# Designing a nanobody against TxLP4

The target is TxLP4, from Buthidae.

Target sequence: MKALVLLLCCLPLLYADLETHKQYCALKRHDIMRACAIENRAGFAVETFRNCAVQVKFHQTLDELTEYVCKDTNSQEFMKFAACMDPPLEAENQTNPNFLDILQKCIRKAEKFQ

Starting nanobody, numbered sequentially along its chain: QVQLVESGGGLVQAGGSLRLSCAASGYTDDISLIGWFRQAPGKEREGVAAMTYSTGITLYADSVKGRFTISRDKGKNTVYLQMDSLKPEDTATYYCAAGLRYSVVSPWDQWGQGTQVTVSS

This is the structural model for those sequences.
Amino acid sequence: MKALVLLLCCLPLLYADLETHKQYCALKRHDIMRACAIENRAGFAVETFRNCAVQVKFHQTLDELTEYVCKDTNSQEFMKFAACMDPPLEAENQTNPNFLDILQKCIRKAEKFQ
Amino acid sequence: QVQLVESGGGLVQAGGSLRLSCAASGYTDDISLIGWFRQAPGKEREGVAAMTYSTGITLYADSVKGRFTISRDKGKNTVYLQMDSLKPEDTATYYCAAGLRYSVVSPWDQWGQGTQVTVSS
Repeated sequence: MKALVLLLCCLPLLYADLETHKQYCALKRHDIMRACAIENRAGFAVETFRNCAVQVKFHQTLDELTEYVCKDTNSQEFMKFAACMDPPLEAENQTNPNFLDILQKCIRKAEKFQ
Repeated sequence: QVQLVESGGGLVQAGGSLRLSCAASGYTDDISLIGWFRQAPGKEREGVAAMTYSTGITLYADSVKGRFTISRDKGKNTVYLQMDSLKPEDTATYYCAAGLRYSVVSPWDQWGQGTQVTVSS
């Protein structure tokens, strides 16, 4: 049986320490990062982001929702977004062991277009 | 492709209830997010309720919280909007919408044709 919360004990949650979120928010070309994640079997991150970002605003493009969640990490809206993101991404990382590494590689790829 | 068809709209007195249905067909395994929007004449379309398709996490507009409930029938690819304590300001065309997996541009990829809800005094 896989460990239920081994990721919580050994690695920071994607939004618990905000490091990955800050890296994503610093990108100029979020579309490149998202396309990379989809192409490399990490598209669940894009799906989860869209689903959780809906809690903040209806009828937004993904880029507009990105801008909104990147604006203020101390807001109630951001805390709802972050609490939504962590559980499904933790579960995905348990069944797709390259998941977080792919996201980091895709961030690095998108950083080249800054 | 995914097709969405709304039903259940009509005329109802203020304080009454109505249940809208959204039947999804086609590649319904591609649905990740489902929701209800409404548009009154001369106004912008606004989100009413949304739900993640597999996990059932819900979101409501403040104007409908406590009165409207989104739900789905796990076996039928059908999503419902139960509307209770209806007010004249709820009068609008109601649209079902779906967000498909791996969309890179829009949160809402597919839209139904809409169903009219009219709430009279």

All structures and binding outcomes here are computational predictions, and none has been measured.

## The CDR3 loop

The first step is Leu100→Phe in the binder's CDR3, and predicted binding resembles that of the starting design. Leu100 hydrogen-bonds to the target's Arg50 through its backbone, and Phe100 does the same. A main-chain contact can survive a change of side chain, which probably explains the tolerance. The starting sequence remains the working design.

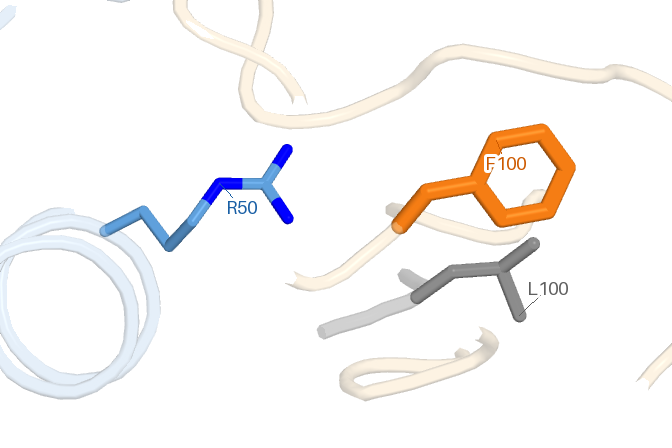
Leu100→Phe beside the target's Arg50, with the old side chain gray, the new one orange and target residues blue, as in all the close-ups. In every panel, a dashed line is a polar contact in that particular model; the description keeps to bonds found in a majority of the models.

The Gly99→Arg variant is expected to bind far less tightly than the working design. Gly99 only grazes the target's Arg50, and with arginine in its place the complex cannot be modelled reliably. Repulsion between neighboring positive charges is a plausible cause, though there is no dependable structure to confirm it. Glycine stays.

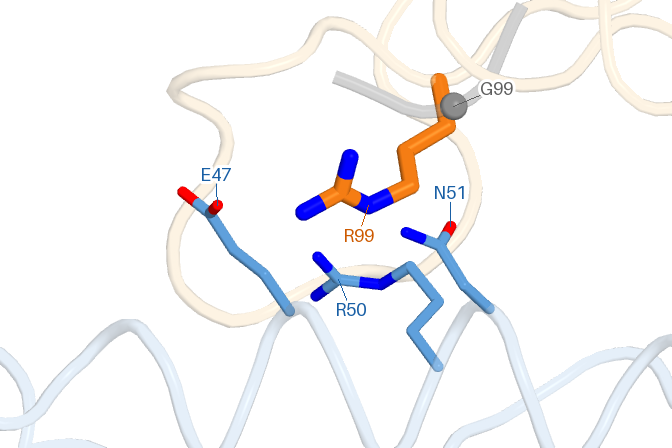
Gly99→Arg with the target's Glu47, Arg50 and Asn51.

Pro107→Gln probably makes a better binder. Proline rests against the target's Arg50, Gln60, Thr61 and Leu65. Glutamine hydrogen-bonds to Arg50 through both side chain and backbone, pairs its backbone with that of Gln60, and adds contact with Leu62. Proline has neither a backbone NH nor a polar side chain, so the gain likely comes from supplying them. This variant becomes the working design.

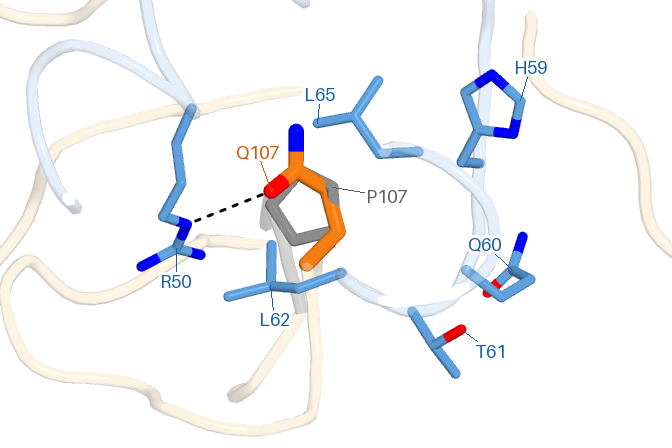
Pro107→Gln with the target's Arg50, His59, Gln60, Thr61, Leu62 and Leu65.

Asp109→Pro is predicted to be unfavorable for binding. The aspartate forms a salt bridge with the target's Arg50, whereas proline makes no lasting contact with the target. The binder's Gln107 picks up a contact with the target's His59, but this apparently cannot replace the charge pair. Asp109 is kept.

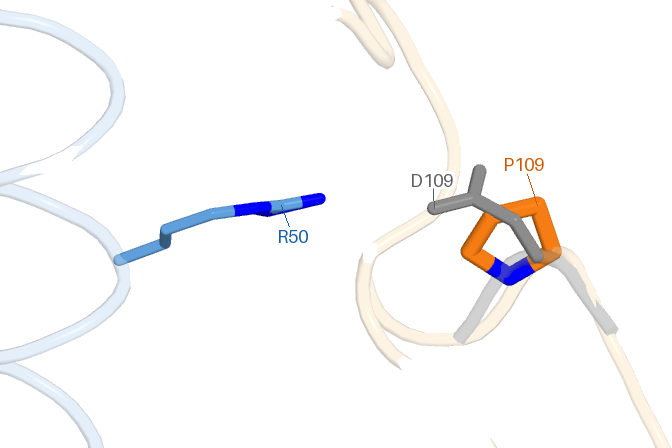
Asp109→Pro near the target's Arg50.

With Ser103→Glu and Val104→Leu together, modelled binding is severely impaired. Ser103 hardly meets the target, while Glu103 gains a backbone hydrogen bond to its Arg50. Leu104 keeps valine's backbone bond to the target's Arg34 and shifts its packing from Asp31 and Ala35 to Arg34, Ala35 and Ile38. The binder's Gln107 loses its side-chain bond to Arg50. These changes do not readily explain so large a drop, and neither mutation can be blamed alone. Both are discarded.

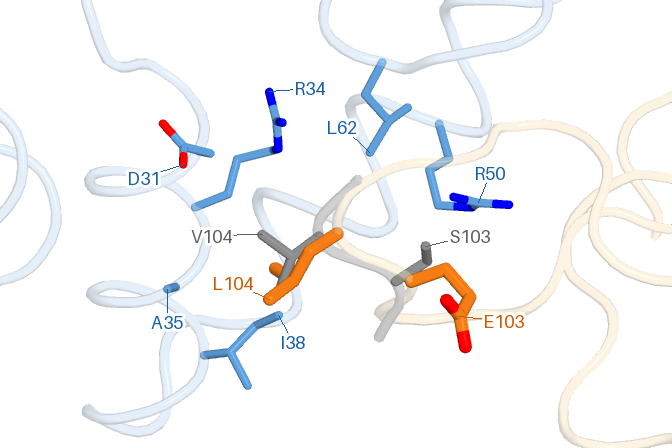
Ser103→Glu and Val104→Leu with the target's Asp31, Arg34, Ala35, Ile38, Arg50 and Leu62.

Binding by the Val104→Ile, Ser106→Asn variant is predicted to match that of the working design. Isoleucine, β-branched like valine, keeps the backbone bond to the target's Arg34 and the contact with Ala35, trading Asp31 for Ile38. Asn106 retains serine's backbone bond to the target's Arg50. The loop seems to hold the target much as before, and the working design is unchanged.

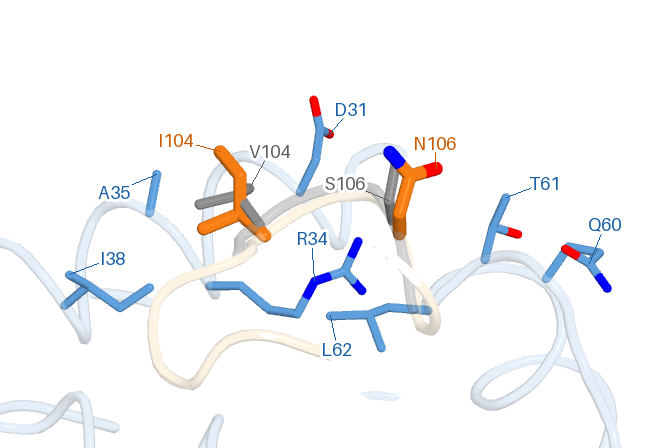
Val104→Ile and Ser106→Asn with the target's Asp31, Arg34, Ala35, Ile38, Gln60, Thr61 and Leu62.

## CDR2 and its partners in CDR3

Combining Thr52→Ser in CDR2 with Gln107→Lys is expected to weaken binding greatly. Thr52 had lain against the target's Asn51, and Gln107 had bonded to Arg50 and Gln60, but the variant yields no trustworthy binding arrangement. Lysine would bring a positive charge close to Arg50, and serine removes a methyl group from the interface. Their effects cannot be separated, and neither is adopted.

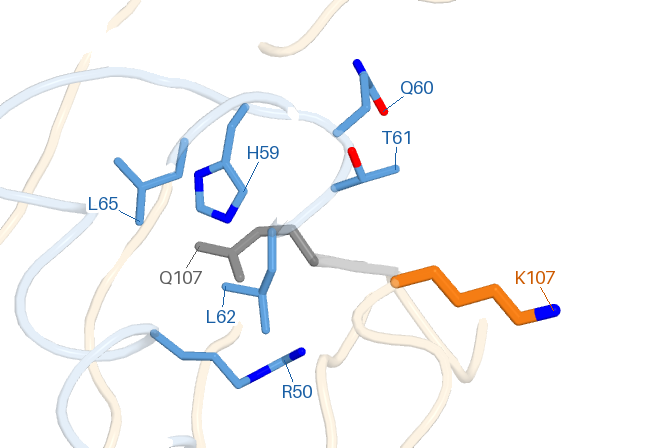
Gln107→Lys with the target's Arg50, His59, Gln60, Thr61, Leu62 and Leu65.

Ile57→Val, in CDR2, is a probable improvement in binding. Isoleucine touches the target's Gln55, while the shorter valine meets Val54. Elsewhere, the binder's Gln107 gains contact with the target's His59, and its Leu33 loses contact with Val54. The smaller side chain may let the binder settle more comfortably against this helix, although the contacts offer no firm explanation. Val57 joins Gln107 in the working design.

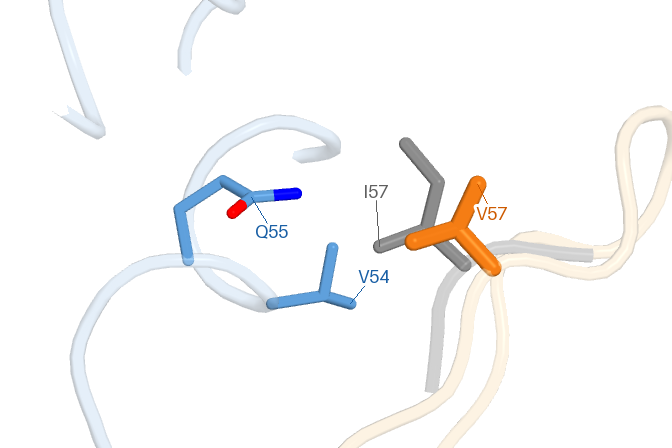
Ile57→Val with the target's Val54 and Gln55.

Gln107→Asp is computed to be highly unfavorable for binding. Glutamine bonds to the target's Arg50 and Gln60 and lies against His59 and Leu62; with aspartate, no reliable complex emerges. An acid might seem a natural partner for Arg50, but aspartate is shorter, cannot donate a side-chain hydrogen bond and is costly to bury. Any of these could matter in so enclosed a site. Gln107 stays.

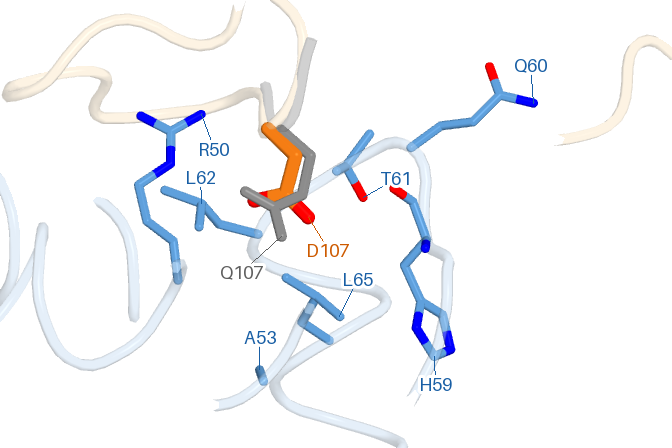
Gln107→Asp with the target's Arg50, Ala53, His59, Gln60, Thr61, Leu62 and Leu65.

Predicted binding under Asp109→Tyr is sharply impaired. The salt bridge to the target's Arg50 disappears, and tyrosine finds no stable contact in return. The binder's Thr52 and Val57 also lose touch with the target's Val54, though its Leu33 gains that contact. Together with the proline result, this suggests that position 109 is valuable for its negative charge. The mutation is dropped.

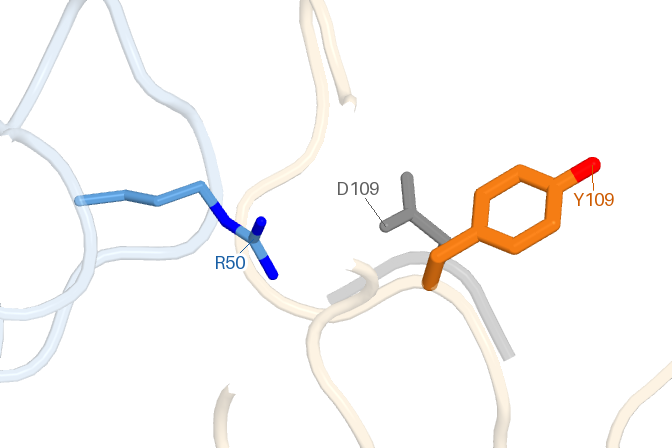
Asp109→Tyr near the target's Arg50.

Modelled binding by the Thr52→Val, Leu100→Tyr variant trails that of the working design. Valine has threonine's shape without its hydroxyl, and here it keeps contact with the target's Asn51 but loses Val54. Tyr100 preserves the backbone bond to the target's Arg50, while the binder's Ser106 loses its own. Since position 100 accepted an aromatic ring earlier, Val52 is the likelier cause, but this step does not isolate it. The pair is set aside.

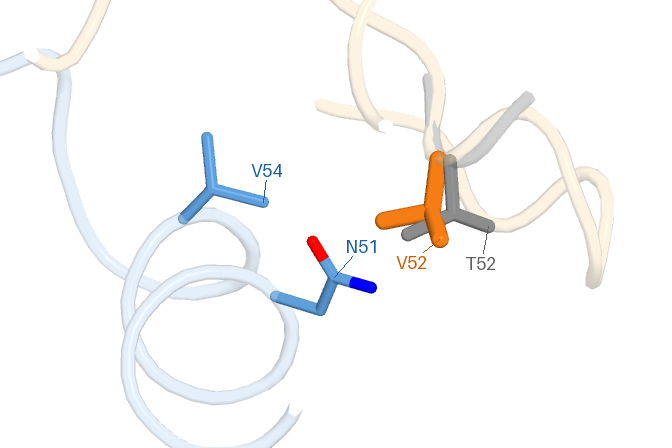
Thr52→Val with the target's Asn51 and Val54.

The Leu59→Asn, Asp109→Trp variant is expected to bind much less tightly. Leu59, in CDR2, covers the target's Val54, Lys57 and Phe58. Asparagine gives up that packing, instead touching Gln55 and hydrogen-bonding to the backbone of Val54 and Gln55. Trp109 bonds to the backbone of the target's His59 and touches Gln60, but forfeits the Arg50 salt bridge. New hydrogen bonds apparently cannot repay the combined loss of hydrophobic cover and a charge pair. Neither mutation is kept.

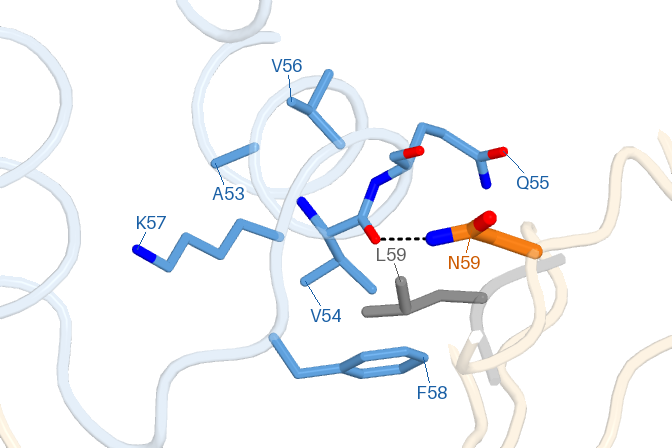
Leu59→Asn with the target's Ala53, Val54, Gln55, Val56, Lys57 and Phe58.

## CDR1 and the middle of CDR3

Leu33→Thr in CDR1, paired with Leu100→Tyr, probably gives a better binder. Leu33 by now only brushes the target's Arg50, Asn51 and Val54, whereas threonine sits against Val54. Tyr100 keeps the backbone bond to Arg50. The binder's Leu59 extends its contacts to the target's Gln55 and Val56, while its Thr52 and Val57 leave Val54 and its Ala50 leaves Phe58. A better fit along this helix may explain the gain, but neither mutation is tested alone. Both enter the working design.

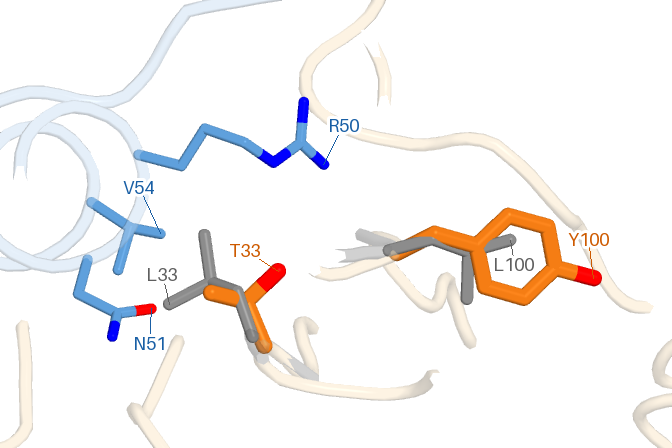
Leu33→Thr and Leu100→Tyr with the target's Arg50, Asn51 and Val54.

Tyr102→Asp with Ser106→Asn is predicted to be neutral for binding. The tyrosine lies across the target's Ile38, Gly43 and Glu47, while aspartate scarcely reaches Ile38. Asn106 again maintains the backbone bond to the target's Arg50. The ring may contribute less than its contacts suggest, unless asparagine offsets its loss. The working design keeps Tyr102 and Ser106.

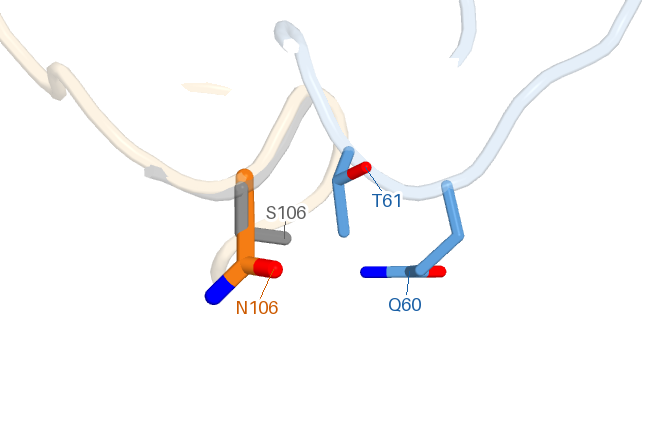
Ser106→Asn with the target's Gln60 and Thr61.

## Around the target's Arg50 and His59

With Gln107→His, computed binding is impaired. In the working design, glutamine's side chain now hydrogen-bonds to the target's His59. Histidine reproduces that bond and the backbone bonds to Arg50 and Gln60, so local contacts do not explain the decline. The binder's Val104, however, exchanges the target's Asp31 and Ala35 for Arg34, hinting that the stiffer ring shifts the loop. Glutamine is retained.

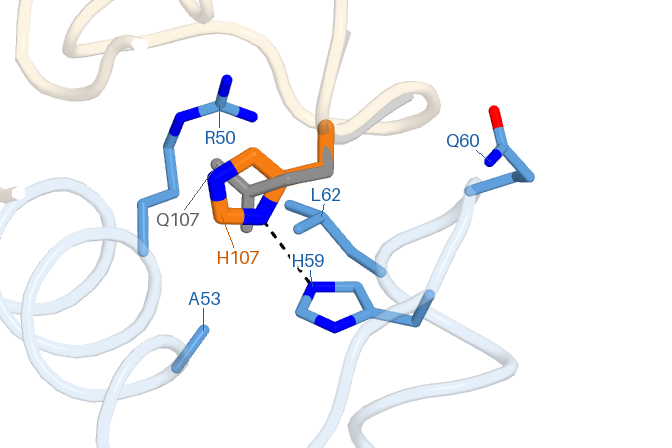
Gln107→His with the target's Arg50, Ala53, His59, Gln60 and Leu62.

Binding by the Gly99→Tyr variant is predicted to resemble that of the working design. Where glycine made almost no contact, tyrosine nestles against the target's Arg50, Val54, His59 and Leu62 and hydrogen-bonds to His59. Losses may offset this, as the binder's Leu59 leaves the target's Gln55 and Val56, and its Tyr102 leaves Glu47. Because a large residue fits here, arginine's earlier result more likely reflects charge than size. Gly99 remains.

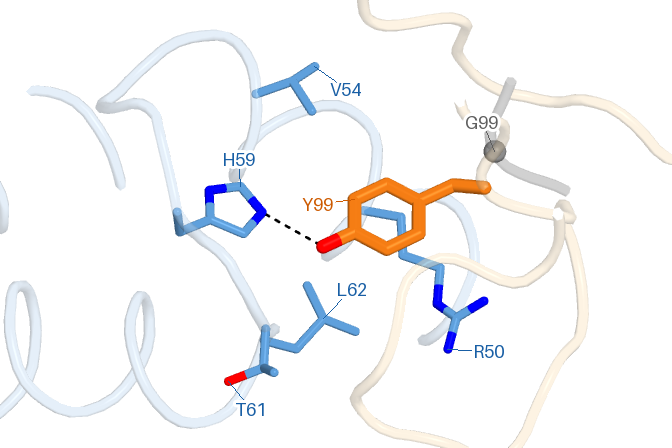
Gly99→Tyr with the target's Arg50, Val54, His59, Thr61 and Leu62.

The variant carrying Thr55→Phe in CDR2 and Gln107→His is expected to bind less tightly than the working design. Thr55 just skims the target's Gln55, while phenylalanine reaches Phe44, Thr48, Asn51 and Pro88. His107 again keeps glutamine's hydrogen bonds, and the binder's Trp108 loses contact with the target's Val54. Histidine alone was already predicted to be unfavorable, so the added aromatic contacts do not rescue it, and their own value is uncertain. Both mutations are left out.

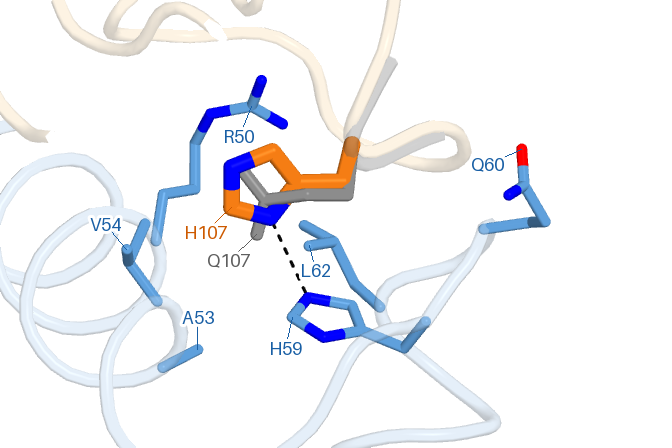
Gln107→His with the target's Arg50, Ala53, Val54, His59, Gln60 and Leu62.

## The complete interface

The best design overall carries Leu33→Thr, Ile57→Val, Leu100→Tyr and Pro107→Gln. Its interface is modelled with confidence, and it is predicted to bind far better than the starting nanobody.

Final sequence: QVQLVESGGGLVQAGGSLRLSCAASGYTDDISTIGWFRQAPGKEREGVAAMTYSTGVTLYADSVKGRFTISRDKGKNTVYLQMDSLKPEDTATYYCAAGYRYSVVSQWDQWGQGTQVTVSS

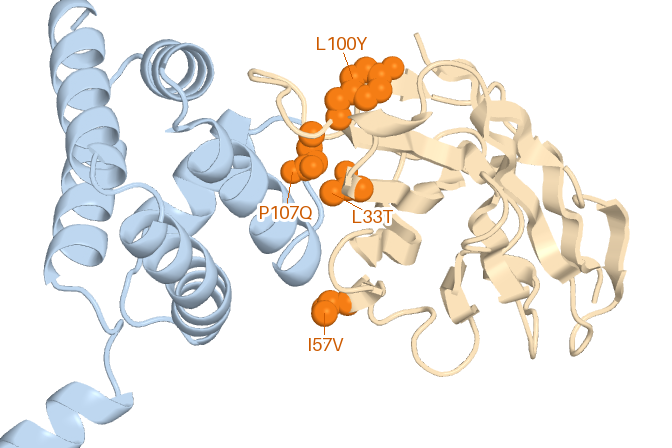
The final complex, with the target pale blue, the binder pale orange and the side chains that differ from the start as orange spheres.

The predictions favor a binder whose CDR3 surrounds the target's Arg50, offering backbone hydrogen bonds from positions 100, 103, 106 and 107 and a salt bridge from Asp109. They favor neutral, flexible glutamine at 107, which also engages the target's His59, Gln60 and Leu62. Alongside it, the binder's Val104 and Val105 make backbone bonds to the target's Arg34 and Leu62 respectively, and its Trp108 meets Val54, His59 and Gln60.

Against the target's Asn51 to Phe58 stretch, the predictions favor compact side chains at binder positions 33, 52 and 57 (threonine, threonine and valine) and hydrophobic leucine at 59, although only Val57 was tested in isolation. Position 100 accepts aromatic residues, 99 tolerates tyrosine, and 106 appears to accept asparagine.

The predictions argue against removing the acid at 109, placing arginine at 99, or replacing Gln107 with aspartate or histidine. Lys107 with Ser52, and Glu103 with Leu104, are also disfavored as pairs. On this target, extra contacts alone do not ensure better predicted binding, and they are best sought without disturbing the network around Arg50.